Side-chain changes in an antibody Fv against a Spo0E family protein

The starting design is an antibody Fv modelled against a helical surface of an aspartyl-phosphate phosphatase Spo0E family protein from Bacillales. It sits there through the three heavy-chain (HC) CDR loops and the third light-chain (LC) loop. Structures and binding changes alike are computed rather than measured, reflecting how a prediction model judges each variant's interface.

Target sequence: MIGILINDMEQKEMQYLIKREMDEILFDLKDERIDHIVKRAMEERYKILFSLFKRVASPNDCLKYMRNSQCNEQKG

Starting design: VH: QITLKESGPTLVKPTQTLTLTCTFSGFSVGGLFSIASWIRQPPGKALEWLALIMGVDYEVNNPSLKSRLTVTKDTSKNQVVLTMTNMDPVDTATYYCARMNAYGGFDYWGQGTLVTVSS VL: DIQMTQSPSSLSTSVGDRVTITCRASQGISKNLAWYQQKPGKAPKLLIYEASSLQSGVASRFSGSGSGTDFTFTISSLQPEDVATYFCQQLNDLPFTFGQGTKLEIK

The predicted pose of the binder on its target:
Amino acid sequence: MIGILINDMEQKEMQYLIKREMDEILFDLKDERIDHIVKRAMEERYKILFSLFKRVASPNDCLKYMRNSQCNEQKG
Amino acid sequence: QITLKESGPTLVKPTQTLTLTCTFSGFSVGGLFSIASWIRQPPGKALEWLALIMGVDYEVNNPSLKSRLTVTKDTSKNQVVLTMTNMDPVDTATYYCARMNAYGGFDYWGQGTLVTVSS
Amino acid sequence: DIQMTQSPSSLSTSVGDRVTITCRASQGISKNLAWYQQKPGKAPKLLIYEASSLQSGVASRFSGSGSGTDFTFTISSLQPEDVATYFCQQLNDLPFTFGQGTKLEIK
């Protein structure tokens, strides 16, 4: 277990970077040309990123992100 | 067809721990975007949101009850479990599980289970 | 916590009448509001989400409007099967909170 101390600006930047990477993974998961084994690895990576996101974002922010991701998935 | 069903005891003595299980059919609780919640309604009173669990294992509880609530998933059984400690007669209510949709709202609910807390 | 106040607490009207129920949030919630119908002994049923969007499979006589703090739910022409209690719910901030409900009856 490793702990770090970050300031408010670092926290906001981490939120941005993690969300961006999660969005890229979700976009790639929609691509039916990607092999199923690769997609499973992407899903595992997404789970790790969300685990990091919840440590730097509020519960409201996590919920808003998840709802937005569900909405974008349904719209296509 | 998506259905949810609550199961567990209907009578609990004060100070005991309540455990309720919500079993999902037609929907996987193990999905990346799954949001499931527990909500209760005392007889003749307003609904009260208790907790949710989103994604793999991220639990968020109502702050007024936080120390008493635990919500977990059992993806192998497609279940979400509520544990509530130190039950009191004021906790007598119908307990519901529900799924939150992408657009904001609980679109699927279980039928509810009435839990009575009395000696 | 965001408090939700509904008005009226009960309402008795005739079949075919227009029914209006209001919901006020203690602080701005944008359009993050849902409306539910609950019949005795049953779980709530989602009617309206995002303040004004009709849930799939819900009759078109139900509608919602509003933004910010003041919201309105309308039944354009009351039907016998609409006898129920109606609740609003804010989904802007955790913890989610519900209105106390409006009991609707037919004269």

Numbering is sequential along each chain, without an antibody scheme. In CDR-H1, HC Leu32 and Phe33 cover a patch that includes target Leu26, Tyr46, Met66 and Gln70. In CDR-H2, HC Met54 and Tyr58 lie across target Phe50, Cys62, Leu63 and Met66, while HC Asp57 pairs with target Lys54. CDR-H3 reaches target Arg67, Gln70, Cys71 and Gln74, and CDR-L3 meets target Pro59, Asn60, Leu63 and Arg67. This design is the first incumbent, meaning the best so far, on which each new design is built and against which it is compared.

The first design carries HC A102S, and predicted binding is essentially unchanged. Like the alanine, the serine rests against target Gln70 and Cys71. It adds a backbone hydrogen bond to Gln70 without evident benefit, so alanine stays.

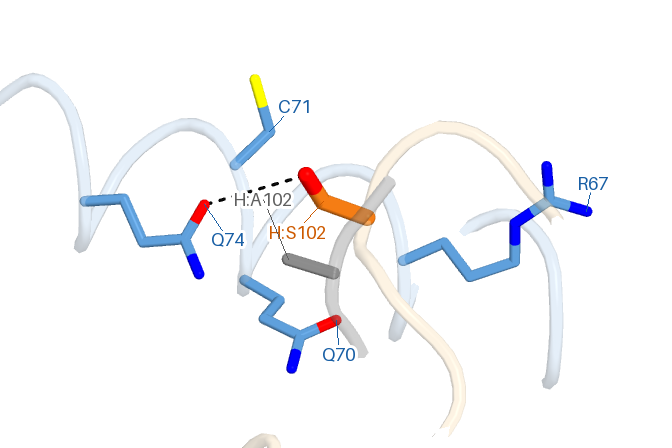
HC A102S beside target Arg67, Gln70, Cys71 and Gln74, with the old side chain gray, the new one orange and target residues blue. Only one of the repeated predictions is pictured each time, with dashes for its possible hydrogen bonds; the description keeps to bonds found in a majority of the models.

HC M100L together with LC D93N is predicted to improve binding. HC Met100 leans on target Arg67, whereas leucine only grazes Leu63, Arg67 and Gln70. LC residue 93 loses its negative charge but remains in marginal contact with target Asn60. These contacts do not explain the gain, and both mutations enter the incumbent.

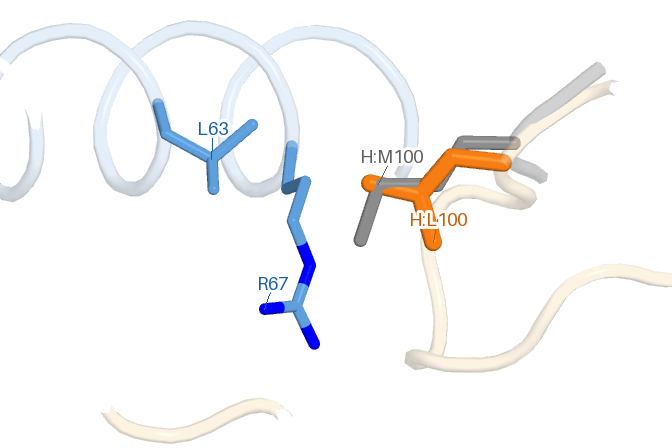
HC M100L with target Leu63 and Arg67.

With HC N101T and LC L94V, predicted binding is sharply reduced. In the incumbent, HC Asn101 just brushes target Arg67, while LC Leu94 lies against target Pro59 and Leu63 and makes a backbone hydrogen bond to Asn60. The variant cannot be placed reliably, so its contacts are unknown and neither mutation can be singled out. Both are dropped.

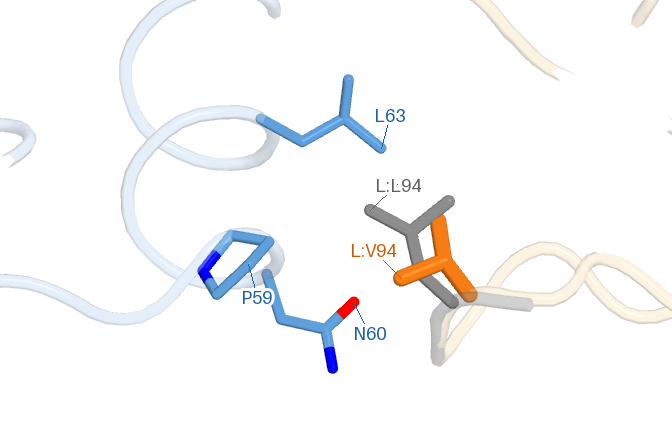
LC L94V with target Pro59, Asn60 and Leu63.

Combining HC M54I, D57Y and L100Q is predicted to impair binding severely. This replaces the flexible methionine over target Cys62, Leu63 and Met66, removes the charge that pairs with target Lys54, and makes HC residue 100 polar. Any of these could matter, but there is no dependable model of the complex to decide. The incumbent stands.

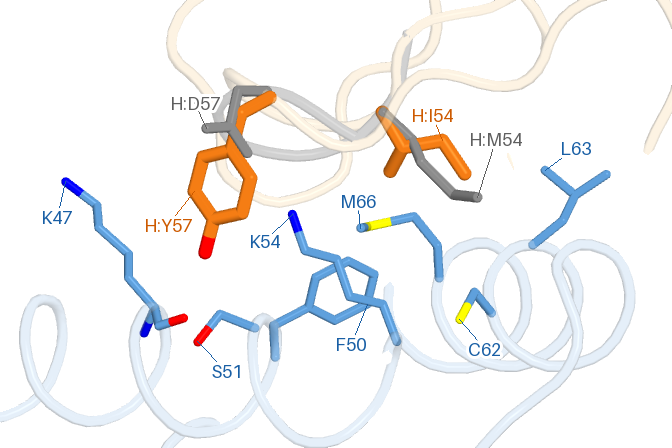
HC M54I and D57Y overlaid on the incumbent's pose, near target Phe50, Lys54, Cys62, Leu63 and Met66.

The next design joins HC A102S to LC N93Q and L94V, and predicted binding falls steeply. Its placement is too uncertain to show what becomes of the contacts around target Asn60 and Gln70. Since the serine is neutral in the starting design, suspicion leans toward the LC pair or the combination. None is kept.

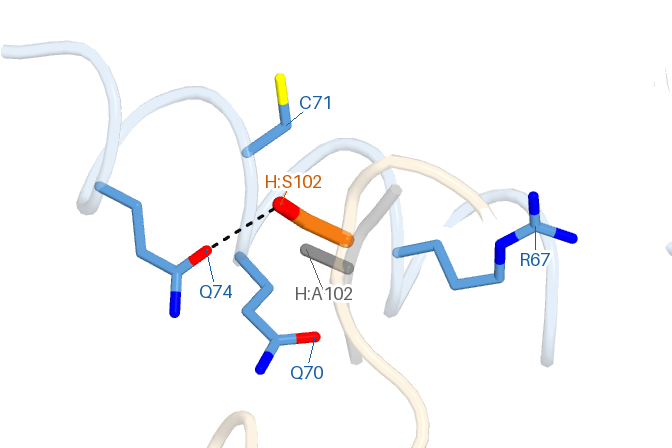
HC A102S with target Arg67, Gln70, Cys71 and Gln74.

LC L91D, N93V and L94V leave predicted binding about the same. LC Asp91 keeps the backbone hydrogen bond to target Arg67 and adds a salt bridge, and LC Val93 settles against target Asn60. The shorter LC Val94 gives up target Pro59 and Leu63, while HC Ala102 loses target Cys71. Gains may be offsetting losses, and valine at LC 94 is evidently tolerable in some company. The incumbent is retained.

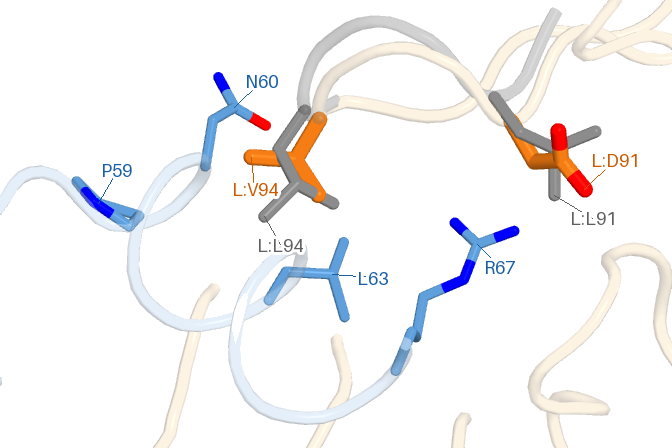
LC L94V and L91D with target Pro59, Asn60, Leu63 and Arg67.

On its own, HC A102T is predicted to impair binding. Threonine still meets target Gln70 and Cys71 but lacks the incumbent's backbone hydrogen bond to Arg67. HC Leu52 also loses target Leu63, and HC Tyr103 loses target Cys71. Given that serine is tolerated, the branching methyl group is a likelier problem than the hydroxyl. Alanine remains.

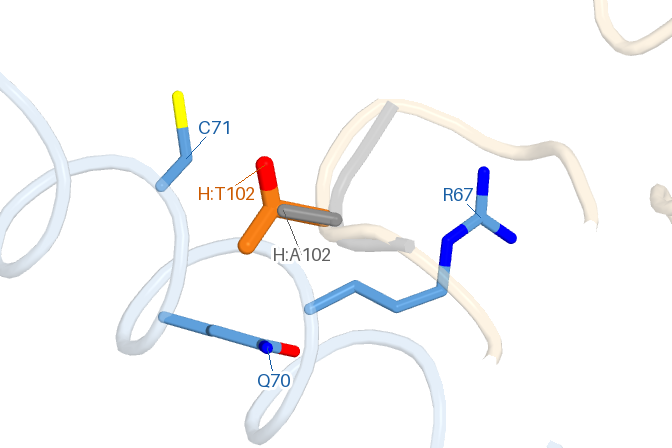
HC A102T with target Arg67, Gln70 and Cys71.

With HC F33L alone, predicted binding is improved. Leucine covers the same target residues as phenylalanine (Leu26, Met66, Ser69, Gln70 and Glu73) and recovers a backbone hydrogen bond to Gln70 that the starting design has and the incumbent lacks. The smaller side chain may let the loop seat more comfortably against the helix. This design becomes the incumbent.

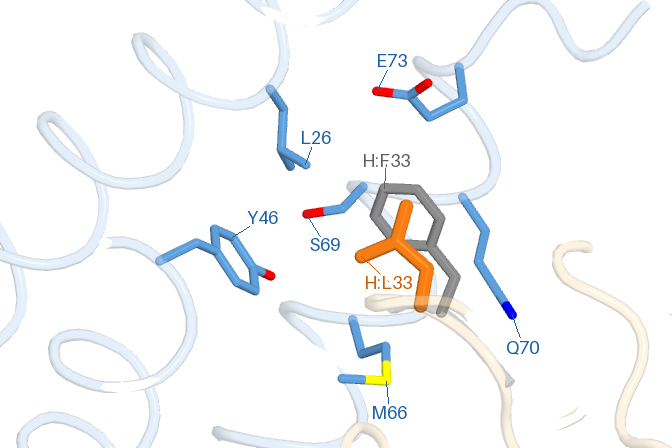
HC F33L with target Leu26, Met66, Ser69, Gln70 and Glu73.

A design with HC G55I, Y58F and G104D is predicted to improve binding. Where HC Gly55 hardly reaches target Met66, isoleucine engages Tyr46, Phe50 and Met66, a natural match for a nonpolar side chain. HC Phe58 keeps the tyrosine's partners, and HC Asp104 has no consistent partner on the target.

Elsewhere, HC Val56 gains target Phe50, and HC Leu100 (through a backbone bond) and Asn101 gain hydrogen bonds to target Gln70 and Gln74 respectively. The HC Asp57 salt bridge disappears, as does the contact of LC Leu94 with target Pro59. The new hydrophobic packing is a plausible contributor, though it is not isolated. All three mutations carry forward.

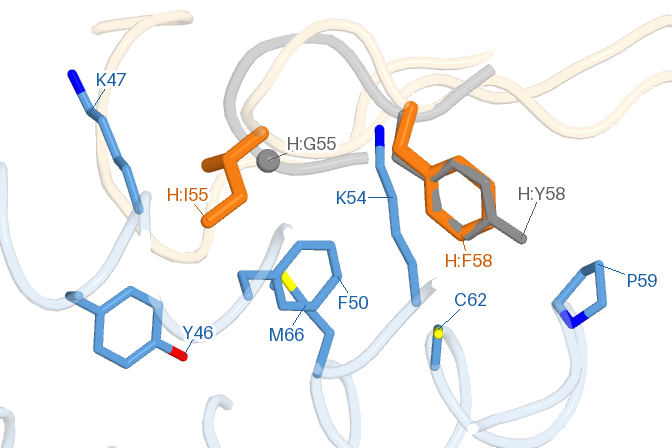
HC Y58F and G55I with target Tyr46, Phe50, Lys54, Pro59, Cys62 and Met66.

For HC V60A and L100T with LC L94I, predicted binding is greatly reduced. In the incumbent, HC Val60 touches target Pro59, HC Leu100 has its backbone bond to target Gln70, and LC Leu94 meets target Asn60 and Leu63. Shrinking or reshaping them together may loosen the fit, but no trustworthy pose emerges to confirm it. The design is set aside.

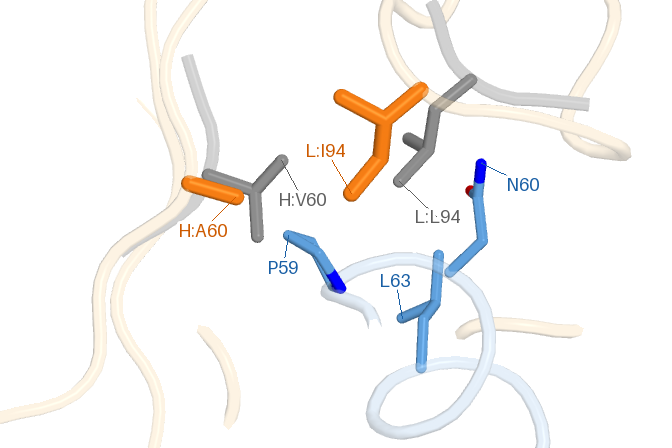
LC L94I and HC V60A with target Pro59, Asn60 and Leu63.

The single mutation HC F58V is predicted to impair binding strongly. The phenylalanine ring spans target Phe50, Lys54, Pro59 and Cys62, while valine reaches only Phe50 and Lys54. Hydrophobicity alone seems insufficient here without the reach and flat face of a ring. The incumbent keeps phenylalanine.

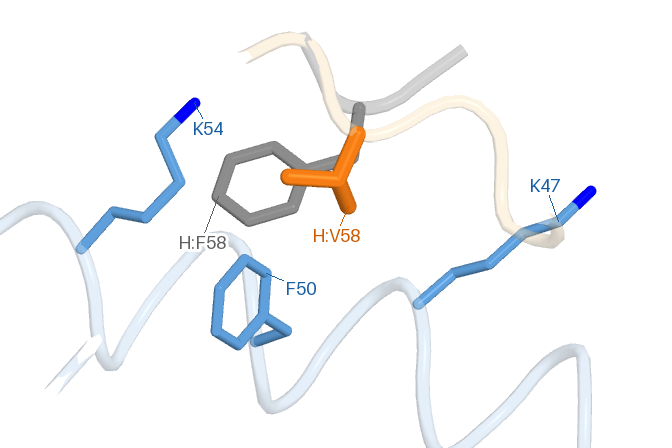
HC F58V with target Lys47, Phe50 and Lys54, the incumbent overlaid on the variant's pose.

Pairing HC I35T with F58Y reduces predicted binding. HC Ile35 rests on target Met66, whereas the smaller, polar threonine merely skims Met66 and Gln70. The tyrosine lacks the contact with target Pro59, which LC Leu94 picks up. HC Leu52 and Met54 also lose target Leu63, and HC Ile55 loses target Met66, suggesting a looser hydrophobic center. Neither mutation is adopted here.

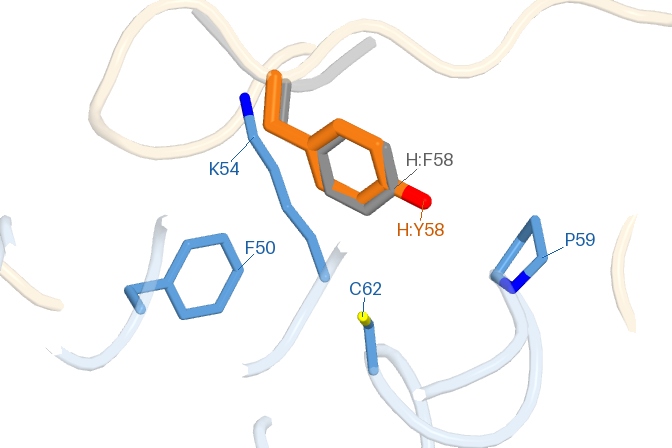
HC F58Y with target Phe50, Lys54, Pro59 and Cys62.

HC M54F with I55P makes little difference to predicted binding. Phenylalanine adds target Phe50 to the methionine's partners, and proline keeps target Phe50 and Met66 but loses Tyr46. CDR-H3 gains contact with target Met66, Arg67 and Gln70, while HC Leu33 loses target Leu26 and Ser69 and HC Leu52 loses target Leu63. It looks like an even trade, and the incumbent stays.

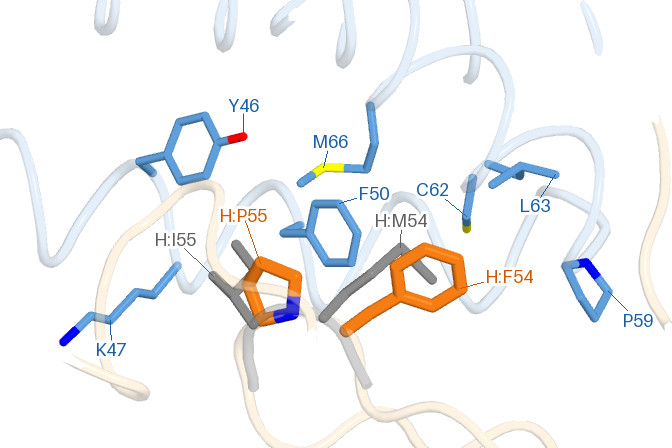
HC M54F and I55P with target Tyr46, Phe50, Cys62, Leu63 and Met66.

When HC I35Y is combined with N101Q, predicted binding drops heavily. Tyrosine may be too bulky for the isoleucine's place beside target Met66, and the longer glutamine may miss the asparagine's hydrogen bond to target Gln74. Both ideas are conjecture, because the variant has no reliable placement. It is discarded.

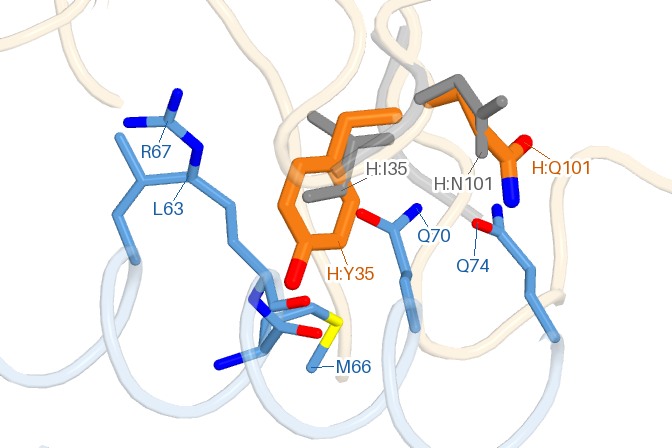
HC I35Y and N101Q overlaid on the incumbent's pose, near target Leu63, Met66, Arg67, Gln70 and Gln74.

HC F58Y plus D104I is predicted to improve binding. Tyrosine retains target Phe50, Lys54 and Cys62 but not Pro59, and neither aspartate nor isoleucine at HC 104 holds a lasting target contact. HC Ala102 gains packing against target Arg67, while HC Ile35 loses target Met66. The contacts offer no clear explanation, although an indirect effect on the shape of CDR-H3 is possible. Both mutations pass into the incumbent.

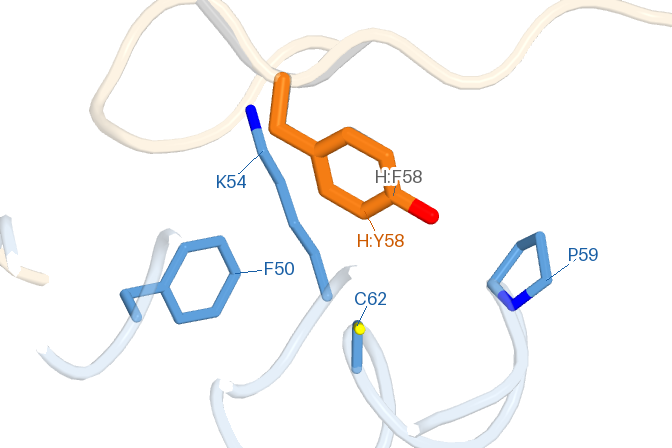
HC F58Y beside target Phe50, Lys54, Pro59 and Cys62.

With HC I55W and Y103F, predicted binding is reduced. Tryptophan leaves target Phe50 and Met66 to lie along Glu43, Tyr46 and Lys47, apparently displacing HC Leu32 toward target Leu26 and Leu29. HC Phe103 keeps target Arg67 and Cys71 but loses the tyrosine's packing and hydrogen bond with Asn68. Either change could be responsible, and neither is kept.

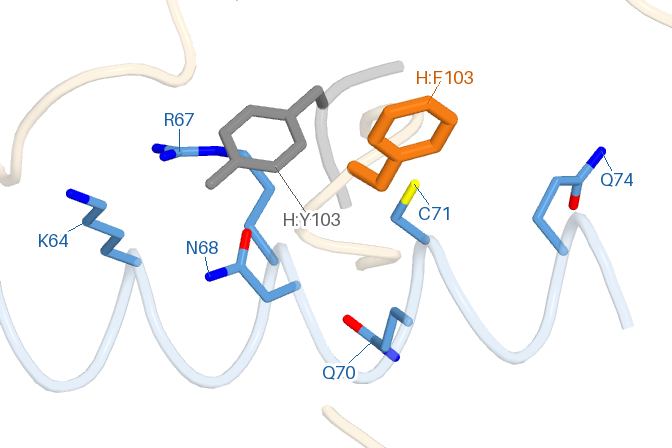
HC Y103F with target Arg67, Asn68, Gln70 and Cys71.

The best design overall carries HC F33L, G55I, M100L and G104I with LC D93N, and HC residue 58 is back to its original tyrosine. Its interface is modelled with confidence, and its predicted binding is far better than that of the starting design.

Final design: VH: QITLKESGPTLVKPTQTLTLTCTFSGFSVGGLLSIASWIRQPPGKALEWLALIMIVDYEVNNPSLKSRLTVTKDTSKNQVVLTMTNMDPVDTATYYCARLNAYIGFDYWGQGTLVTVSS VL: DIQMTQSPSSLSTSVGDRVTITCRASQGISKNLAWYQQKPGKAPKLLIYEASSLQSGVASRFSGSGSGTDFTFTISSLQPEDVATYFCQQLNNLPFTFGQGTKLEIK

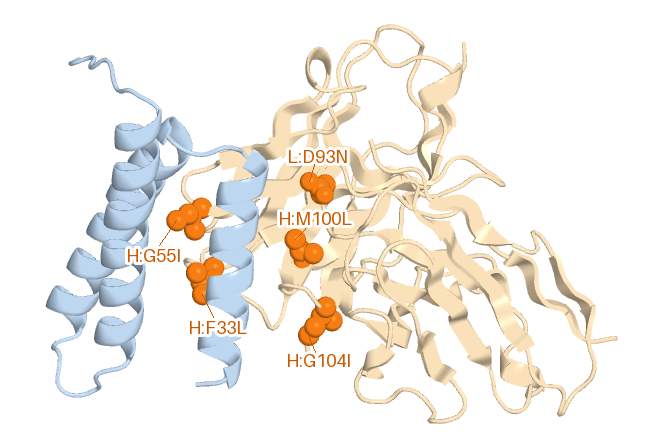
The whole final complex, with the target pale blue, the binder pale orange and side chains that differ from the start as orange spheres.

Against this target, the predictions favor well-fitted nonpolar cover over Tyr46, Phe50, Cys62, Leu63 and Met66. HC Leu32, Leu52, Met54, Ile55 and Val56 supply much of it. The clearest preferences, from single mutations, are leucine over phenylalanine at HC 33, an aromatic ring over valine at HC 58, and a small, unbranched residue at HC 102.

Around that patch, the favored design makes hydrogen bonds from HC Asn101 to target Gln74 and from HC Tyr103 to target Asn68. Backbone hydrogen bonds link HC Ala102 to target Arg67 and Gln70, LC Leu91 to target Arg67, and LC Leu94 to target Asn60, while LC Leu94 and Phe96 help cover target Leu63. A salt bridge to target Lys54 appears dispensable.

The predictions argue against trimming HC 58 to valine or adding a branch at HC 102. More tentatively, since these appear only in combinations, they disfavor threonine or tyrosine at HC 35, tryptophan at HC 55, polar residues at HC 100, and beta-branched replacements for LC Leu94 without compensating contacts nearby.